# Minibinder design against a Streptococcus FCD domain-containing protein

The target was an FCD domain-containing protein from Streptococcus.

Target sequence: MIHVVPQSGTYISKISIKQIEEARFVRETLEKEVFVATCQAVTEEQLKELEKLVILQRTYAQLKDEIEFFQLDEALHQLIYKIADKENVWNWLQTINLPLNRFRFLRLEV

Starting minibinder: MKDRMEYLLEFNESFVEKAKELRKGRKEGSDPEEVKEIEEEIKEVARLEIDRELEEFRELLER

Computed backbone of the complex, before any changes:
Amino acid sequence: MIHVVPQSGTYISKISIKQIEEARFVRETLEKEVFVATCQAVTEEQLKELEKLVILQRTYAQLKDEIEFFQLDEALHQLIYKIADKENVWNWLQTINLPLNRFRFLRLEV
Amino acid sequence: MKDRMEYLLEFNESFVEKAKELRKGRKEGSDPEEVKEIEEEIKEVARLEIDRELEEFRELLER
């Protein structure tokens, strides 16, 4: 397979620095507030659920299973937003982050 | 470059640890300033995760 990078310039040219910076601005602004709200609201049971996801992530990292690892990372962030009562905001952010998420998939295949 | 999975694990583990600290502090009625410091550390976890992700993108764009 031709590496997207010399070659990979085609995938990278479809993802602009401006889109990355805009996605970063939105995520940083919202996630700082959401992370705090989650920690303020989390129950002991929800905290155990969060910890379980991170433990599973470590297992898949040791197995070099990037697909399962990143699916767990998304599940973890979704749960974080849900605990903060912002799950619909999380779903909306996935549409804004589409270029960034596609970039993550390209990196995994390379 | 550092393994991205291990990098993200460090942030996620830090988040869980800070969640435990904040929950314990709020439950025990800790000094409000101590609670505020934990909240600022939680914000820093989010910022560092996002900053690392941006740096990774820049490295890929430069290749």

All structures and binding outcomes described here came from computational models of the complex, not from measurements.

## Contacts along the binder's two helices

The first variant changed the binder's alanine 19 to asparagine. This small helix 1 residue had rested against the target's Cys39. The variant underperformed the starting design in silico, so that design remained the parent. Asn19 still reached Cys39, but nearby the binder's Leu22 lost the target's Gln40, and its Ile42 lost the target's Val36. A larger, polar side chain probably fitted this close-packed spot poorly and disturbed its neighbors.

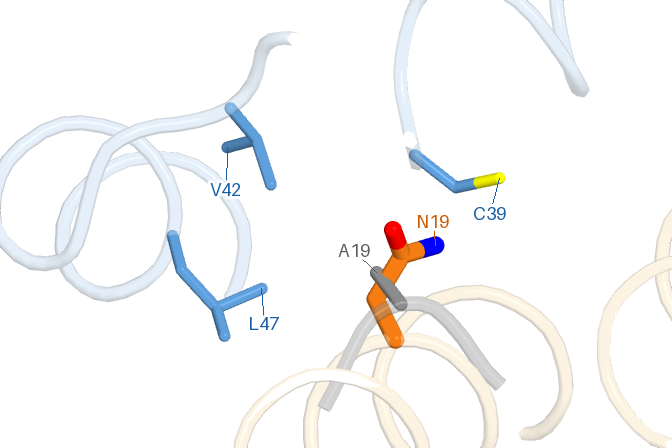
Alanine 19 to asparagine near the target's Cys39, Val42 and Leu47, with the old side chain in gray, the new one in orange and target residues in blue. Here and below, any dashes link polar atoms that lie close in one sampled model; the discussion ignores those that don't recur across predictions.

The next variant combined two helix 2 mutations, lysine 43 to arginine and leucine 61 to valine. Lys43 had lain against the target's Lys32 and Val36, and Leu61 had touched the target's Ile17. Predicted affinity was higher, and this variant became the parent. Arg43 kept both contacts and added a salt bridge to the target's Glu33, plausibly helped by arginine's longer reach. Val61 settled against the target's Ile20 in place of Ile17. Either mutation, or both, could have supplied the gain.

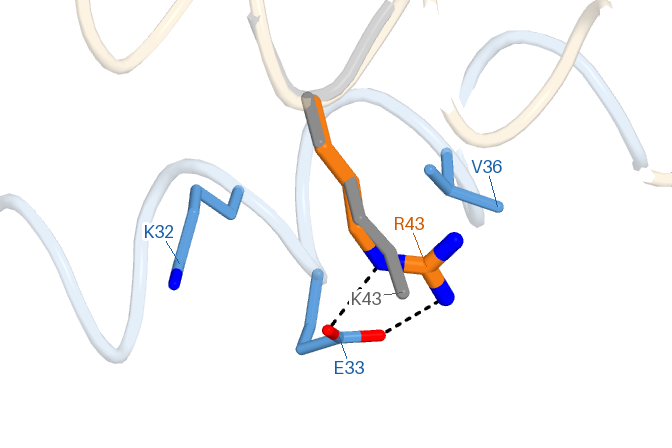
Lysine 43 to arginine, with the target's Lys32, Glu33 and Val36.

On helix 1, asparagine 12 was changed to serine. The asparagine had touched the target's Val54 and Leu76 and formed hydrogen bonds to its Gln57 and Asp73. The prediction put this variant level with the parent, and it was not adopted. Ser12 held on to Val54 and Gln57 but gave up Leu76 and Asp73. Those contacts may have contributed little, or small packing gains at the binder's Met5 and Lys20 may have offset their loss.

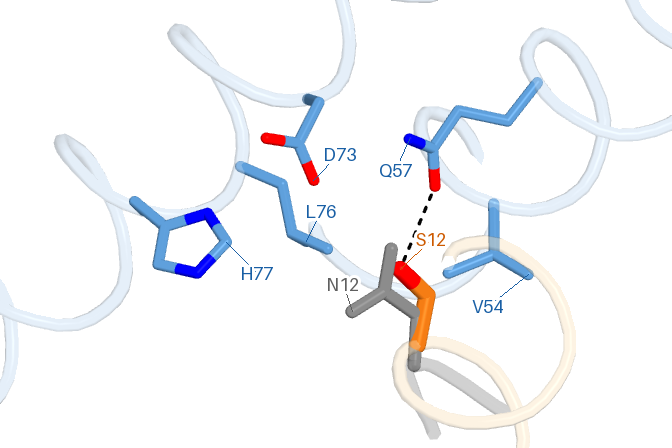
Asparagine 12 to serine, with the target's Val54, Gln57, Asp73, Leu76 and His77.

## Helix 2 and the target stretch from Ile20 to Cys39

The binder's leucine 54, which in the parent touched only the target's Arg24, was mutated to tyrosine. This variant outperformed the parent in silico and replaced it. Tyr54 lay across the target's Ile20, Ala23, Arg24 and Arg27 and made a hydrogen bond to its Asn97. The binder's Phe57 also gained contact with the target's Arg104. The ring probably filled space that leucine had left open, covering nonpolar side chains and the arginine stems while bringing its hydroxyl to a polar partner.

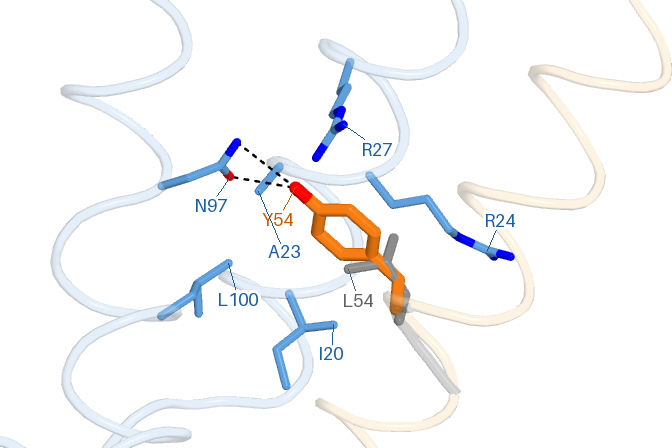
Leucine 54 to tyrosine, with the target's Ile20, Ala23, Arg24, Arg27, Asn97 and Leu100.

Next came isoleucine 42 to alanine, at a binder position that had nestled against the target's Phe35, Val36 and Cys39. The result was a poorer predicted binder, and the parent was kept. Ala42 only grazed Phe35 and Cys39 and no longer reached Val36. This nonpolar patch appeared to need the bulk of isoleucine, as a lone methyl group left it loosely covered.

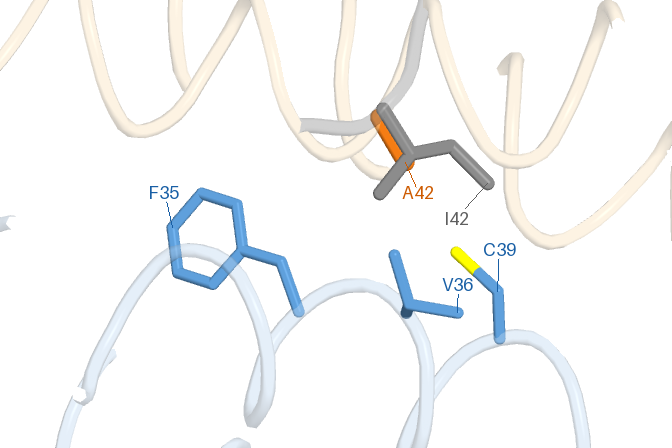
Isoleucine 42 to alanine, with the target's Phe35, Val36 and Cys39.

Alanine 46 to histidine was then paired with tyrosine 54 to aspartate. The binder's Ala46 had sat against the target's Glu31, Lys32 and Phe35, while Tyr54 had covered the surface around the target's Arg24 and bonded to its Asn97. The pair came out far behind in the prediction and was discarded. His46 kept the alanine's partners and added a hydrogen bond to Glu31. Asp54 formed a salt bridge with Arg24 but lost the tyrosine's other contacts, and the binder's Arg4 came away from the target's Phe70 and Arg104. Given the earlier gain from tyrosine alone, removing the ring was a likely cause, although crowding by histidine could also have contributed.

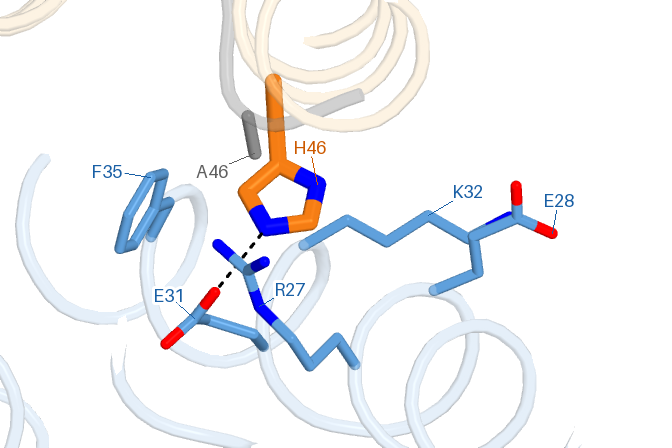
Alanine 46 to histidine, with the target's Arg27, Glu28, Glu31, Lys32 and Phe35.

## Helix 1 and its nonpolar and charged partners

Another variant changed both leucine 9 and leucine 22 to arginine. The binder's Leu9 had been in contact with the target's Gln57, Arg58 and Phe69, and its Leu22 with the target's Cys39 and Gln40. Predicted affinity was lower, so neither mutation was carried forward. Arg9 lost Gln57 and placed a positive charge beside the target's Arg58, while Arg22 retained only Cys39. Charge repulsion and thinner packing were both plausible causes, and their shares could not be separated.

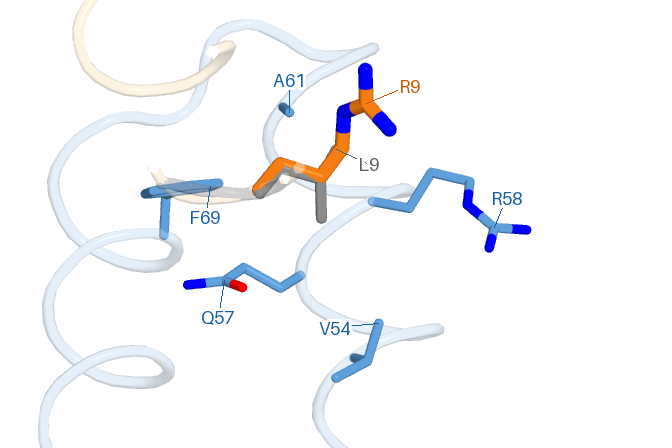
Leucine 9 to arginine, with the target's Val54, Gln57, Arg58, Ala61 and Phe69.

Glutamate 13 to leucine was tested alone. The binder's glutamate had touched the target's Val54 and formed a salt bridge with the target's Arg58. The variant performed about as well as the parent in silico, and the parent stayed. Leu13 kept the Val54 contact without the salt bridge. That ion pair therefore seemed dispensable, perhaps because a charge pair competing with water offers little net benefit.

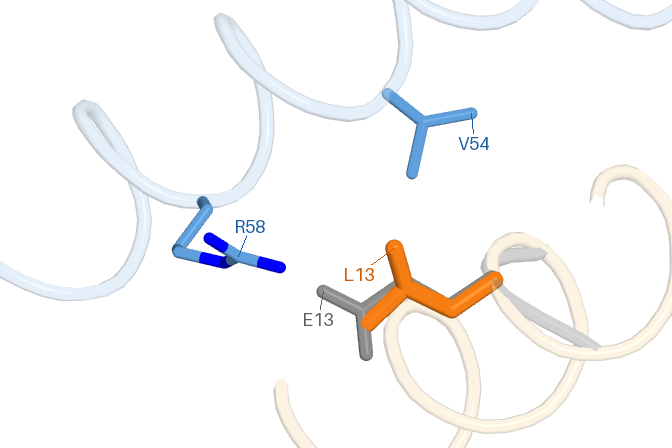
Glutamate 13 to leucine, with the target's Val54 and Arg58.

## The binder's termini and the middle of helix 2

Two conservative mutations followed, leucine 8 to isoleucine and isoleucine 50 to valine. The binder's Leu8 had leaned on the target's Phe69 and Phe70, and its Ile50 had spanned the target's Arg24, Arg27, Glu28 and Glu31. Predicted affinity was essentially unchanged, and the pair was not retained. Ile8 met the same phenylalanines, while the shorter Val50 reached only Arg27 and Glu28. Both sites appeared to tolerate a similar nonpolar residue, unless opposing effects had cancelled.

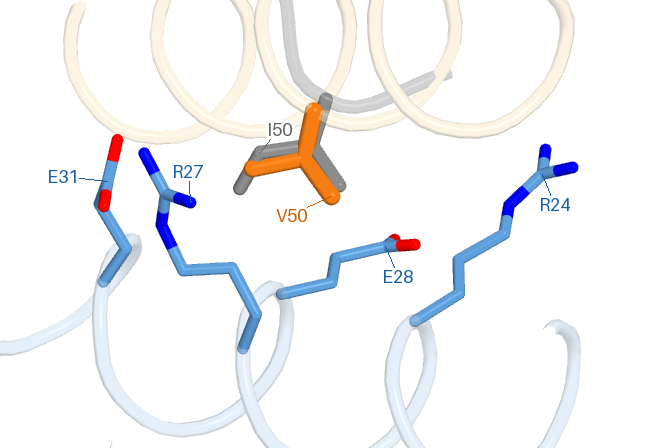
Isoleucine 50 to valine, with the target's Arg24, Arg27, Glu28 and Glu31.

Leucine 9 to valine was combined with valine 61 to glutamate. The binder's Leu9 had touched the target's Gln57, Arg58 and Phe69, and in this parent its Val61 sat among the target's Ile15, Ile17, Ile20 and Phe103. This variant came out behind in the prediction and was set aside. Val9 kept the leucine's partners, but Glu61 found no stable contact with the target. A carboxylate was probably a poor match for that hydrophobic cluster, though the shorter side chain at position 9 may also have carried a cost.

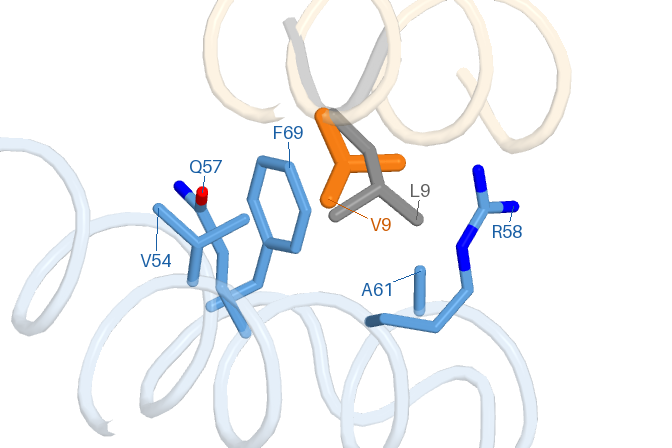
Leucine 9 to valine, with the target's Val54, Gln57, Arg58, Ala61 and Phe69.

The following variant changed the binder's methionine 5 to isoleucine and its arginine 58 to lysine. Met5 had stretched across the target's Ala61, Lys64, Glu66, Phe69 and Phe70. The binder's Arg58 had touched the target's Ile17 and paired with its Glu21, close to the like-charged Arg24. These mutations gave a poorer predicted binder, leaving the parent in place. Ile5 lost Lys64, and the binder's Arg4 lost its packing with the target's Arg104. Lys58 preserved the arginine's interactions and added the target's Ile20. Flexible methionine may have fitted better than branched isoleucine, but such small contact changes did not clearly explain the result.

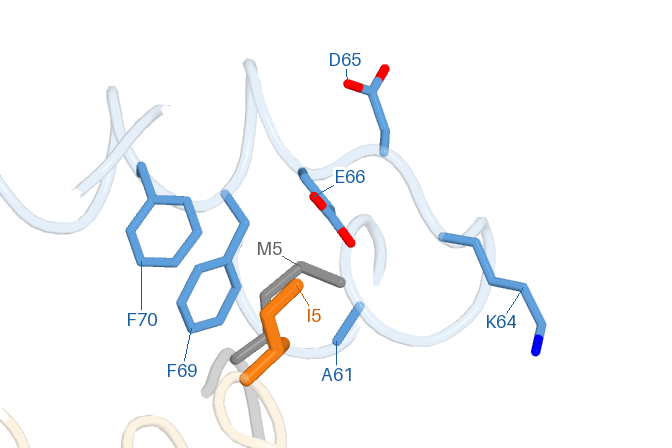
Methionine 5 to isoleucine, with the target's Ala61, Lys64, Asp65, Glu66, Phe69 and Phe70.

At the binder's C-terminus, arginine 63 was changed to aspartate. This loop residue had sat near the target's Arg107, a potentially repulsive pairing. The variant was on a par with the parent in the prediction and was not taken forward. Asp63 removed the like-charge pairing but made no lasting target contact. The chain end was probably too mobile and exposed for its charge to matter much.

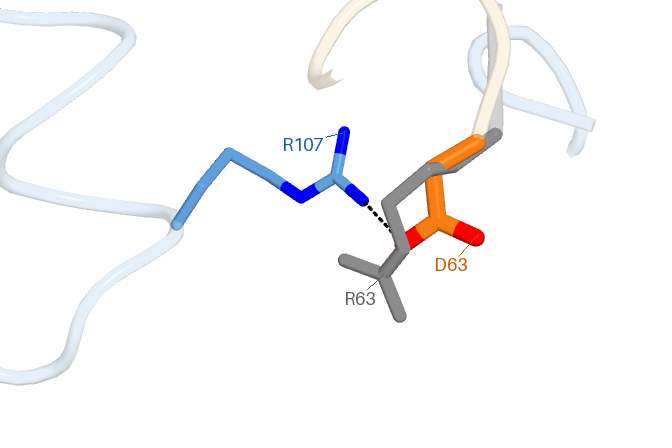
Arginine 63 to aspartate, with the target's Arg107.

## Salt bridges and hydrophobic patches on both helices

Lysine 20 to aspartate was tested together with arginine 43 to tryptophan. The binder's Lys20 had touched the target's Leu47 and formed a salt bridge with its Glu51. The binder's Arg43 had paired with the target's Glu33 while lying against its Lys32 and Val36. Predicted affinity was much lower, and the parent was retained. Asp20 still touched Leu47 but now faced Glu51 with a like charge. Trp43 shifted to the target's Glu28, Glu31 and Lys32, leaving Glu33 and Val36. The binder's Arg23 also lost its hydrogen bond to the backbone of the target's Val42 and its salt bridge to the target's Glu44. Losing several polar links while adding repulsion probably accounted for the drop, though neither mutation was tested alone.

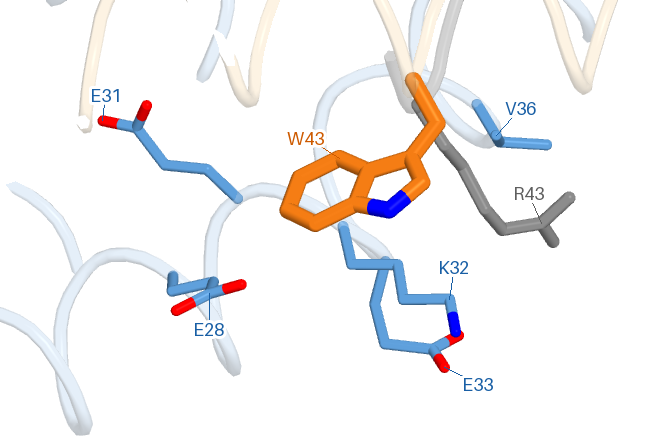
Arginine 43 to tryptophan, with the target's Glu28, Glu31, Lys32, Glu33 and Val36.

Another pair was arginine 43 to glutamate and phenylalanine 57 to tyrosine. The binder's Arg43 had engaged the target's Lys32, Glu33 and Val36, and its Phe57 had rested on the target's Ile20, Leu100 and Arg104. The variant underperformed in silico and was dropped. Glu43 kept the packing but lost the salt bridge to Glu33, while Tyr57 had the same partners as phenylalanine and gained no hydrogen bond. The result was consistent with a preference for positive charge at position 43, although an unpaired hydroxyl at position 57 could also have been unfavorable.

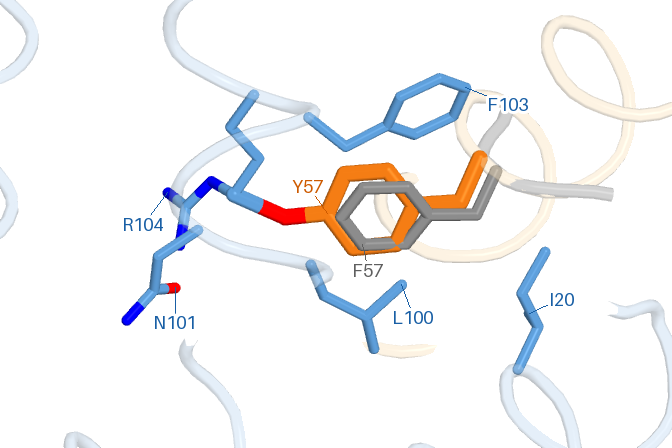
Phenylalanine 57 to tyrosine, with the target's Ile20, Leu100, Asn101, Phe103 and Arg104.

Valine 61 to alanine shortened the binder side chain that had contacted the target's Ile15, Ile17, Ile20 and Phe103. Predicted affinity stayed about the same, and the parent was kept. Ala61 touched only Phe103, so extensive packing here was apparently not essential. This suggested that the earlier variant containing Glu61 had suffered from the added charge or its accompanying Val9, more than from the lost packing.

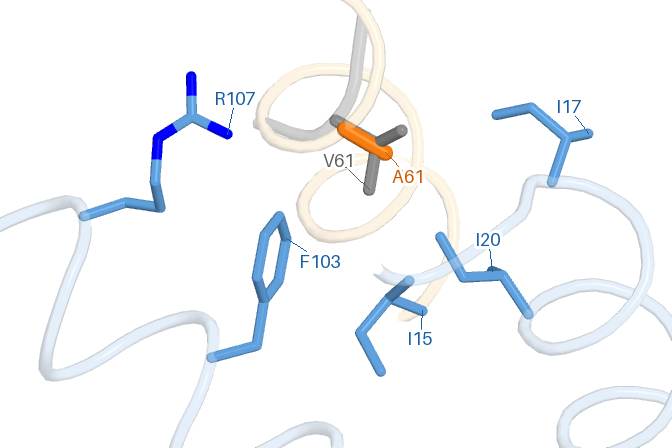
Valine 61 to alanine, with the target's Ile15, Ile17, Ile20, Phe103 and Arg107.

Leucine 8 to tyrosine altered a helix 1 residue that had lain against the target's Phe69 and Phe70. The variant came out neither ahead nor behind in the prediction and was not adopted. Tyr8 touched the same phenylalanines, while the binder's Met5 lost Phe70. The larger ring seemed to redistribute the packing without adding to it.

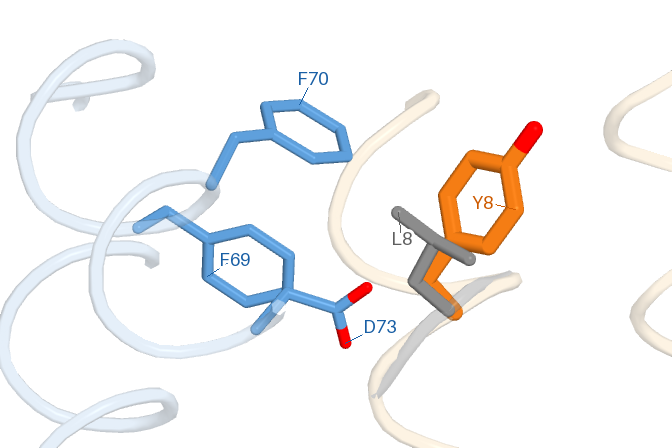
Leucine 8 to tyrosine, with the target's Phe69, Phe70 and Asp73.

## The resulting design and the target's preferences

The best design carried lysine 43 to arginine, leucine 54 to tyrosine and leucine 61 to valine. It was a far better predicted binder than the starting design, and its interface was modelled with confidence.

Final minibinder: MKDRMEYLLEFNESFVEKAKELRKGRKEGSDPEEVKEIEEEIREVARLEIDREYEEFRELVER

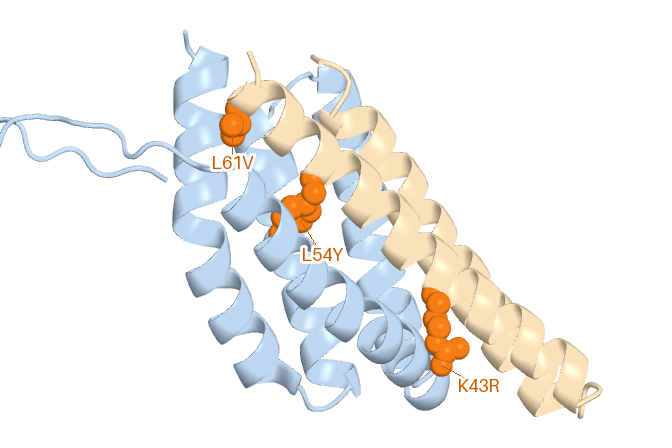
The final complex, with the target in pale blue, the binder in pale orange and the side chains that differ from the starting design as orange spheres.

The predictions most clearly favored tyrosine at binder position 54, covering the target's Ile20, Ala23, Arg24 and Arg27 and bonding to its Asn97. Around the target's Cys39, they favored a bulky nonpolar residue such as isoleucine at binder position 42 and a small one such as alanine at position 19.

Evidence from paired mutations was less certain. It favored positive side chains at binder positions 20 and 43, opposite the target's Glu51 and Glu33, and supported keeping the binder's Met5, Leu9, Leu22, Ala46, Phe57 and Arg58. Binder positions 8, 12, 13, 50 and 63 tolerated the substitutions tried, and position 61 accepted either valine or alanine.

The predictions argued against shrinking the binder's Ile42, putting asparagine at position 19, or trading the Tyr54 ring for a salt bridge. More tentatively, they disfavored placing a like charge beside the target's Glu51 or Arg58, or an acidic side chain at the hydrophobic cluster around its Ile20 and Phe103.